Designing an antibody Fv against a MoaD/ThiS family protein

This site, on a MoaD/ThiS family protein from a Verrucomicrobiae bacterium, posed a mixed chemical problem. Hydrophobic side chains lay beside polar ones and a glycine-rich tail that offered little except backbone, so a binder had to cover greasy surface without stranding polar groups. All complexes described here were modeled, and all binding outcomes were predicted from those models rather than measured.

Target: MPQVTFSYTGQLANAAGTPEETLDLAEGALLRAALDDLASRYDGRWREMIFDDGGNVRSTVLIVLDGEQATGDKNAISLDGVRTVMLMTPIAGG

Starting design: VH: EVQLQESGPSLVKPSQTLSLTCSVTGDSSRNLYWNWIRKFPGNKLEYMGYIFVFGDTDYSPSLKSRISITRDTSKNQHYLQLNSVTSEDTATYYCASDDYVIEGTLLYWGQGTTLTVSS VL: DIVMTQSHKFMSTSVGHRVSITCKASQDIINDLAWYQQKPGQSPKLLIYWASTRHTGVPDRFTGSGSGTDFTLTISNVQSEDLADYFCQQGESAPLTFGGGTKLEIK

Predicted structure:
């Protein structure tokens, strides 16, 4: 099974209790499915940082795939061929 | 781990533009924010602003009309420009950066450079 | 902007004593609070992040506590080398902001 390493920035790392972890994902897995899996492993704080009240990935969450920022619909991002994913929750403007 | 060093003039005249460079050496792959901070003669620190790893900037509201922070990734350098300086801009200027695990925290600091604004 | 307030600008103590430096945020910052030490002639150095986590190499006598809006840096068994300015800083919202600083002097 493909292994993908997820890295977390700042308070997301604190909420996870680790700066990174590796998932075994099915071939052709979507980012959204991996995020749902990760959210099921943590208490509500990690989930609240990633998803808004409507269950959508927050527009302020940045997705970096193998060092390059991903663009487009976050529900459609494929992890096929991806080795690393960094989830960034940048500091919000005041 | 990175090392940062500020460089630029030590004296600038009122109404001129202050320009400072932060030179970065070492492994910068973990740093997300490149920050400028200054310390006034009265020992107060002021956060000035940052440039994010993907180019977005944010500036303190009190400086927003006069400040610009830019980056040259090929030279591993960050630049502070502050327009229309007055004697109130006399301070020691620092560049600083985070580590992605503790973003929003200023882990790496330059040695600081003292700038005087005087006729 | 989130205003960070250190109510004591100046504190004096003796070697071996305990001192507590306070910092108050104008709004809830959860635990996104850092403490810095700046010795004379040096750049600031990170002591504590996430309100209570010591940075690598920081002696155990430095303890951070608090959450929400009220935070404390406690220095137990104060040493002569602890003569410094101490600043809190919030990292919850841009622009990042510092407390006004507390100068600790050792008799």
């Amino acid at each position: 099974m493909p292994q993908v390493t997820f890295s977390y920035t700042g308070q997301l790392a604190n909420a996870a209790g680790t700066p990174e972890e590796t998932l075994d994902l099915a071939e052709g897995a979507l980012l959204r499915a991996a995020l749902d899996d990760l959210a099921s492993r943590y208490d509500g704080r990690w989930r609240e940082m990633i998803f808004d009240d409507g269950g959508n990935v927050r527009s302020t969450v940045l997705i970096v795939l193998d060092g390059e920022q991903a663009t487009g619909d976050k529900n459609a991002i494929s992890l096929d061929g991806v080795r690393t994913v960094m989830l960034m929750t940048p500091i919000a403007g005041g | 781990e990175v090392q940062l060093q500020e460089s630029g003039p030590s004296l600038v005249k009122p109404s001129q533009t202050l320009s400072l460079t932060c030179s970065v050496t070492g492994d910068s792959s973990r740093n997300l924010y490149w920050n400028w901070i200054r310390k006034f003669p009265g020992n107060k620190l002021e956060y000035m602003g940052y440039i994010f790893v993907f180019g977005d900037t944010d500036y303190s509201p009190s400086l927003k009309s006069r400040i610009s922070i830019t980056r040259d990734t090929s030279k591993n350098q960050h630049y502070l420009q502050l327009n229309s300086v007055t004697s109130e801009d006399t301070a020691t200027y620092y560049c600083a950066s985070d580590d992605y695990v503790i973003e929003g925290t200023l882990l790496y600091w330059g040695q600081g450079t003292t700038l005087t604004v005087s006729s | 902007d989130i205003v960070m307030t250190q109510s004591h600008k100046f504190m004096s103590t003796s070697v071996g004593h305990r001192v507590s430096i306070t910092c108050k945020a104008s709004q809830d910052i959860i635990n996104d609070l850092a403490w810095y030490q700046q010795k004379p002639g040096q750049s600031p150095k990170l002591l504590i992040y996430w309100a209570s986590t010591r940075h690598t190499g920081v002696p155990d006598r430095f303890t951070g506590s608090g959450s929400g809006t009220d935070f404390t840096l406690t220095i137990s068994n104060v040493q002569s080398e602890d003569l410094a300015d101490y600043f809190c800083q919030q990292g919850e919202s841009a622009p990042l902001t510092f407390g006004g600083g507390t100068k600790l002097e050792i008799k």

Numbering is sequential along each chain. Binder residues are marked VH or VL, and all others belong to the target. Each round was compared with the reference, the best design up to then.

1. VH E103Q with VL N31D and A94G was superior by the score and became the reference. In CDR-H3, VH Gln103 kept the contacts with target Thr9 and Gly10 and added a hydrogen bond to the Thr89 backbone, plausibly because an amide can donate where a carboxylate cannot. VL Asp31 traded a bond to Gln11 for one to Asn14 and a salt bridge with Arg45, while VL Gly94 preserved backbone bonds to Ala92 and Gly94 of the target. No single substitution could be credited.

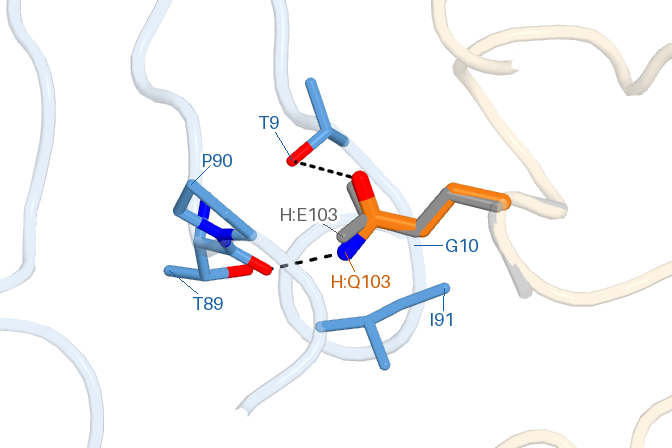
VH E103Q near target Thr9, Gly10 and Thr89, with the old side chain gray, the new one orange and target residues blue. Throughout, dashed lines are the polar contacts of just the one model drawn; some don't hold up in repeat predictions, and the text doesn't count them.

2. VH Y33F, F52Y and F54L were far inferior by the score. In the reference, VH Tyr33 had bonded to the target Ile91 backbone, and the two CDR-H2 phenylalanines had covered Leu62, Val64, Gln69, Met88 and Pro90. The variant could not be placed reliably, so disruption of this aromatic cluster was only an inference.

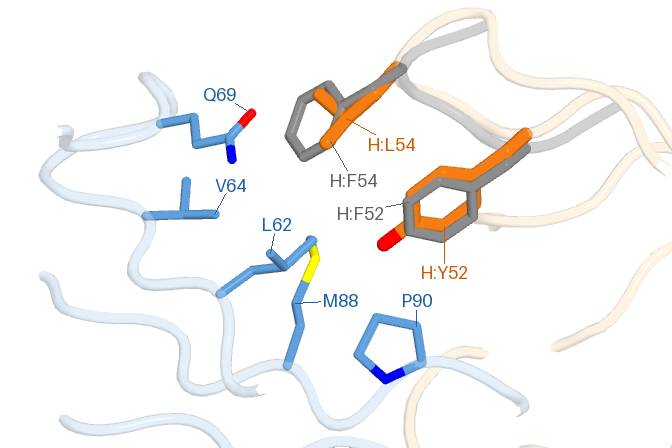
VH F54L and F52Y, laid onto the reference pose, near target Leu62, Val64, Met88 and Pro90.

3. VH N31S left the score essentially unchanged and was not kept. Neither side chain at this CDR-H1 position made lasting contact with the target.

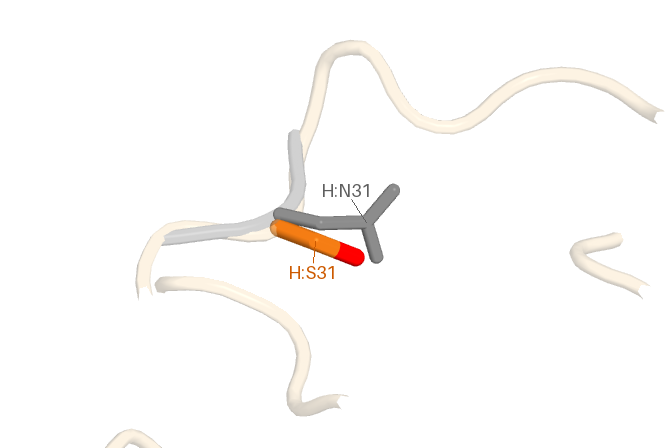
VH N31S, with no target residue close enough to draw.

4. VH Y100E with VL D32N and G94A proved inferior by the score. VH Glu100 retained the backbone bond to target Gly10 but lost the ring's packing against Ser7, Tyr8, Thr9 and Met86, a likely cost. VL Asn32 gained a hydrogen bond to Gln11, while VL Ala94 lost the one to target Gly94.

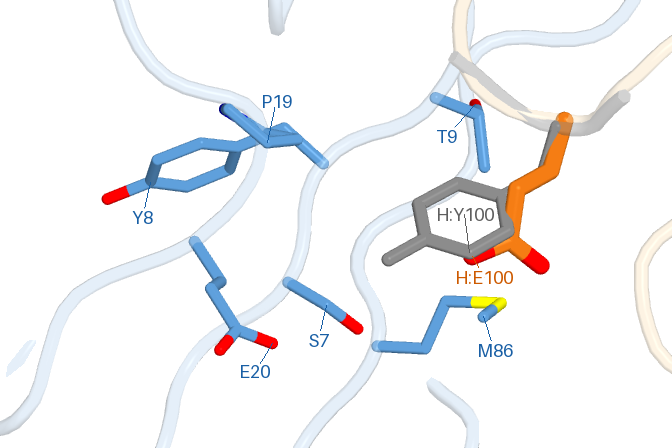
VH Y100E beside target Ser7, Tyr8, Thr9 and Met86.

5. Pairing VH Y33D with VL D31H gave a far inferior score. This removed both the phenol that had held target Ile91 and the carboxylate that had met Asn14 and Arg45. The model was too uncertain to show what replaced those contacts.

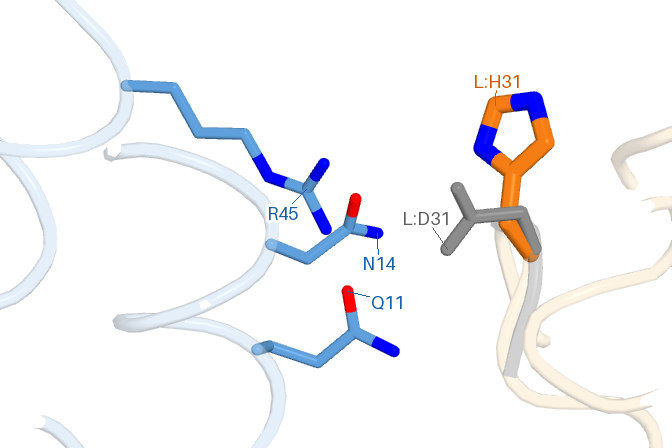
VL D31H, laid onto the reference pose, near target Gln11, Asn14 and Arg45.

6. VH Y33F with VL D32E and S93N was far inferior by the score. VH Phe33 still lay against target Ile91 but, lacking a hydroxyl, lost the bond to its backbone, and nearby VH packing shifted. VL Glu32 hydrogen-bonded to Gln11 instead of packing against it, and VL Asn93 stayed peripheral. The missing hydroxyl was a plausible cause, though not isolated.

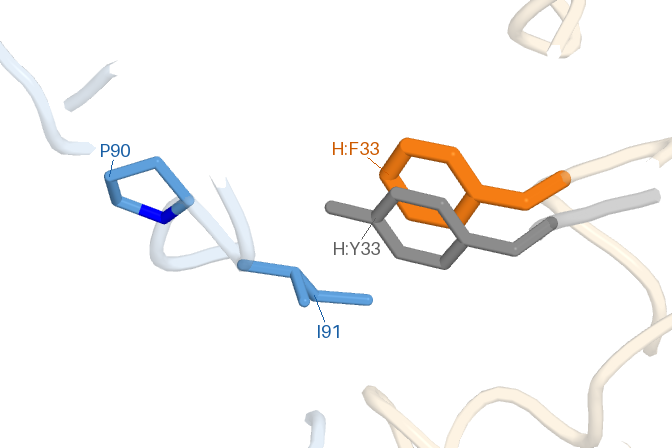
VH Y33F beside target Pro90 and Ile91.

7. With VH Y100M and Q103Y and VL S93L, the design was inferior by the score. VH Met100 kept target Thr9 and Gly10 but gave up Ser7, Tyr8 and Met86. VH Tyr103 reached Met88 and Ile91 and kept the Thr89 bond, but lost the hydrogen bond to Thr9. VL Leu93 settled against the tail. The added packing apparently did not repay the losses.

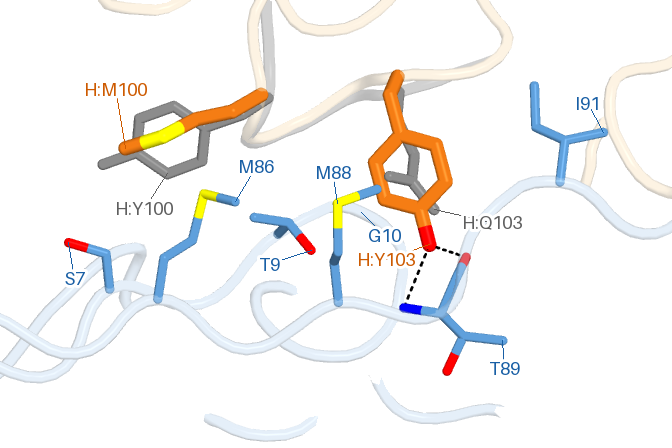
VH Q103Y and Y100M among target Ser7, Thr9, Met86, Met88 and Thr89.

8. VH Y50G and F52L with VL S93Q were far inferior by the score. VH Leu52 met target Met88 instead of Leu62 and Pro90, and the other two positions lost their faint contacts. VH Tyr33, though unchanged, lost its hold on Ile91, suggesting that the CDR-H2 rings had helped position it against the target.

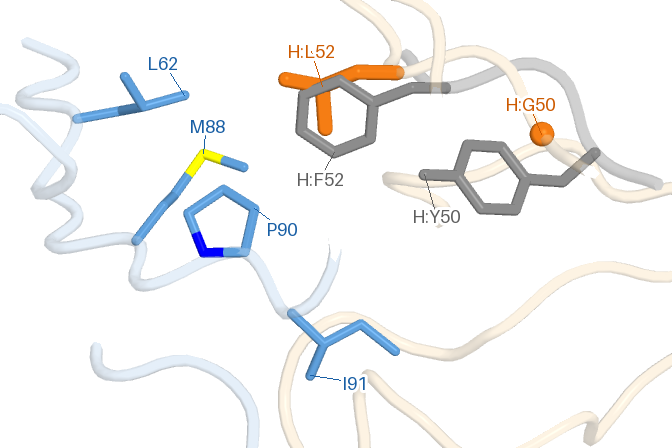
VH F52L and Y50G near target Leu62, Met88, Pro90 and Ile91.

9. VH F52L and Q103R with VL D31K produced a far inferior score. No dependable complex emerged. Possible causes included less cover for target Leu62 and Pro90, a long cation beside Thr9, and repulsion between VL Lys31 and Arg45.

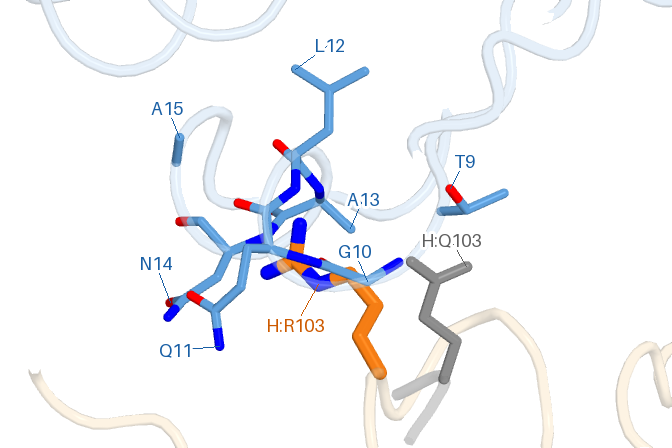
VH Q103R, laid onto the reference pose, beside target Thr9 through Ala15.

10. VL S93E was about level with the reference by the score and was not retained. Serine and glutamate alike only grazed target Ile91 and Ala92, so this CDR-L3 position seemed to tolerate a negative charge.

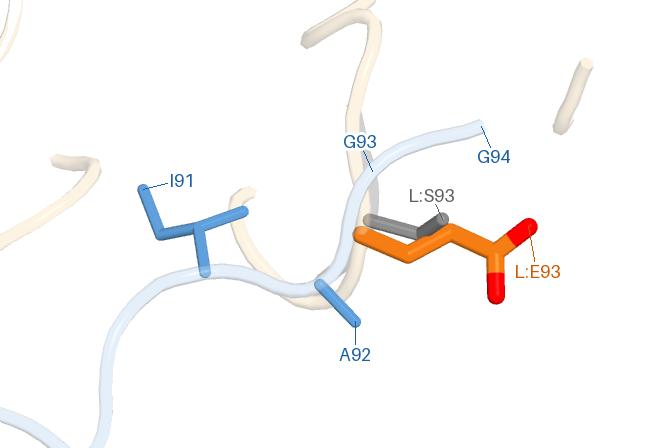
VL S93E beside target Ile91 through Gly94.

11. Together, VH Y33L and V101T were far inferior by the score. Leucine could not supply tyrosine's hydrogen bond to target Ile91, and threonine introduced a hydroxyl where valine had rested against Pro19. Either might have mattered, but the variant's placement was uncertain.

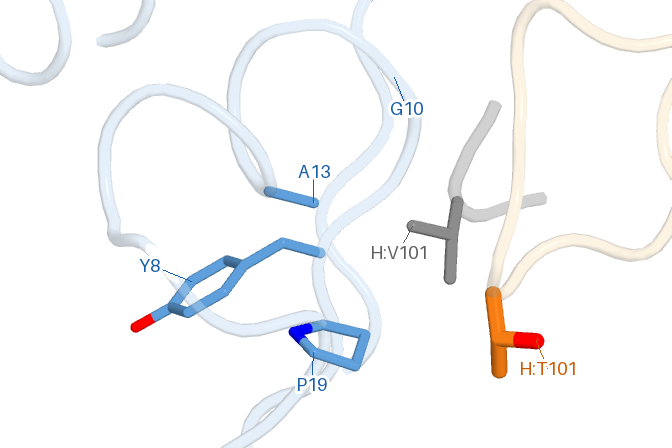
VH V101T near target Tyr8, Gly10, Ala13 and Pro19.

12. VH D58V with VL I30F was superior by the score, and both were carried forward. In CDR-H2, VH Val58 brushed target Gly93 and Gly94, where aspartate had brushed only Gly93. VL Phe30 lost a marginal contact with Arg45. These small changes did not explain the gain.

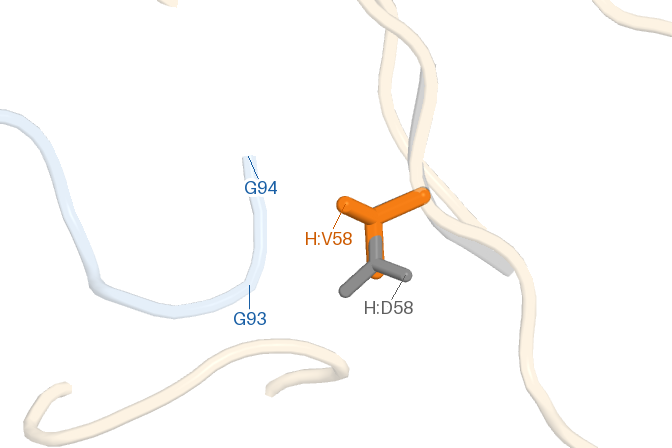
VH D58V beside target Gly93 and Gly94.

13. VH V58L and Q103E with VL E92Y were far inferior by the score. VH Leu58 leaned on target Ala92, and VL Tyr92 lost its light touch on the tail. Restoring VH Glu103 removed the Thr89 backbone bond, consistent with a preference for a donor here, although VH Phe54 and VH Tyr100 also lost some packing.

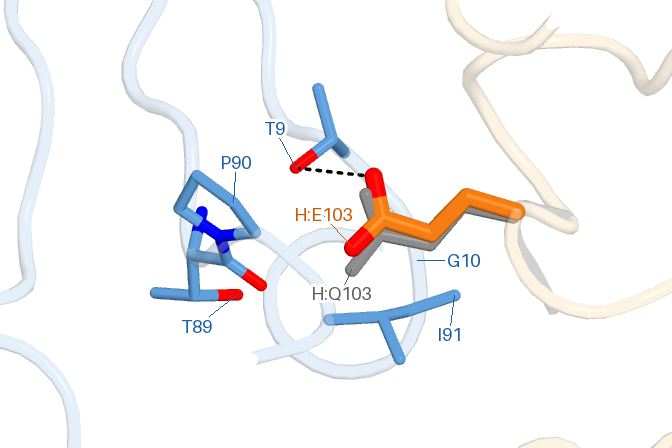
VH Q103E near target Thr9, Gly10 and Thr89.

14. Combining VH Y33R and V101Y with VL S93I gave a far inferior score. A charge now stood at the position facing target Ile91, and a bulky ring at the one facing Pro19. Without a trustworthy complex, poor fit at either remained conjecture.

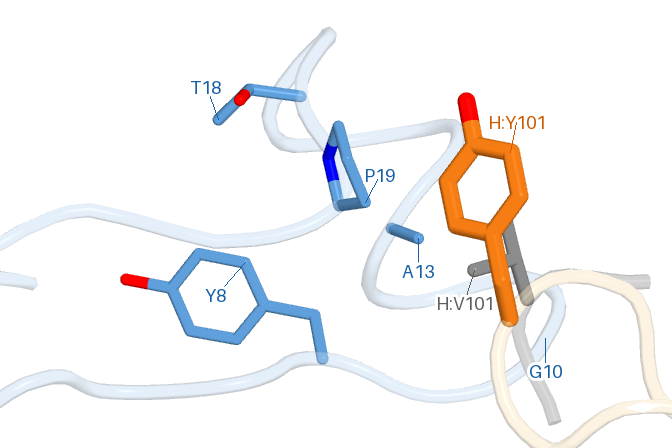
VH V101Y near target Tyr8, Gly10, Thr18 and Pro19.

15. VL G91Y was superior by the score and entered the reference. This CDR-L3 substitution stood alone, so the gain was its own, yet the contacts did not account for it. Tyrosine, like glycine, only skimmed target Ile91, and VL Asp31 lost its bond to Asn14.

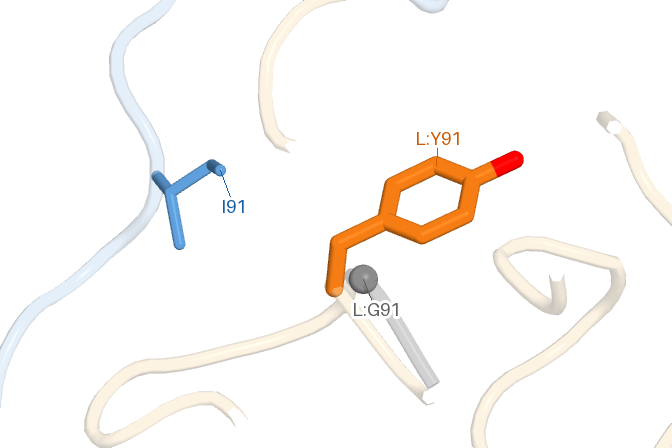
VL G91Y beside target Ile91.

16. VL G94W and L96Y were far inferior by the score. VL Trp94 lost the backbone bonds to target Ala92 and Gly94. VL Tyr96 kept the Ile91 packing and bonded to the Ala92 backbone, but VH packing on Thr9, Leu62 and Pro90 was partly lost. The larger rings may have displaced the tail.

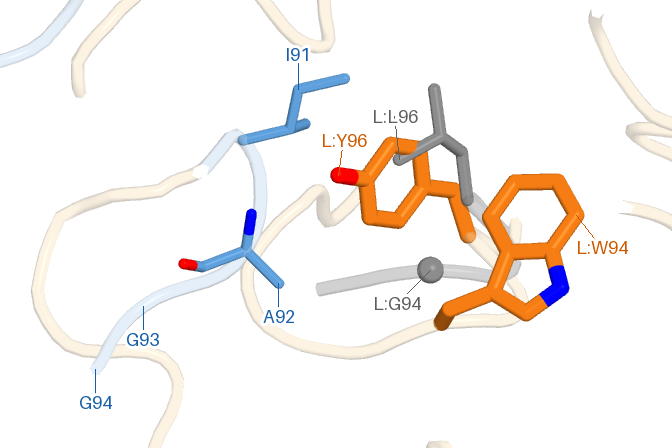
VL G94W and L96Y beside target Ile91 through Gly94.

The best design came from round 15 and was far superior to the start by the score, with a confidently modeled interface. It carried VH D58V and E103Q and VL I30F, N31D, G91Y and A94G.

Final design: VH: EVQLQESGPSLVKPSQTLSLTCSVTGDSSRNLYWNWIRKFPGNKLEYMGYIFVFGDTVYSPSLKSRISITRDTSKNQHYLQLNSVTSEDTATYYCASDDYVIQGTLLYWGQGTTLTVSS VL: DIVMTQSHKFMSTSVGHRVSITCKASQDIFDDLAWYQQKPGQSPKLLIYWASTRHTGVPDRFTGSGSGTDFTLTISNVQSEDLADYFCQQYESGPLTFGGGTKLEIK

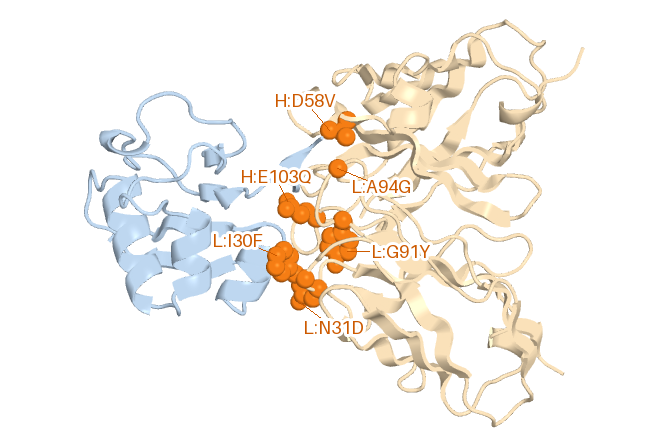
The final complex, with the target pale blue, the binder pale orange and side chains that differ from the start as orange spheres.

The predictions favored aromatic cover combined with hydrogen bonds to the target's backbone. VH Tyr33 supplied both at Ile91, VH Phe52 and VH Phe54 covered the patch around Leu62, and VH Tyr100 lay across Ser7 to Thr9 and Met86. VH Val101 fitted against Pro19, while the neutral amide of VH Gln103 linked Thr9 and Thr89. At the tail, the models favored a small VL residue 94 for backbone pairing, with VL Leu96 against Ile91. VL Asp31 and VL Asp32 both ended up bonded to Gln11. VL Tyr91 and the pair of VH Val58 and VL Phe30 helped despite little direct contact.

The predictions disfavored designs that replaced those VH aromatics, put a charge at VH 103 or enlarged VL 94 and 96 together, although each such substitution was tested only in combination with others.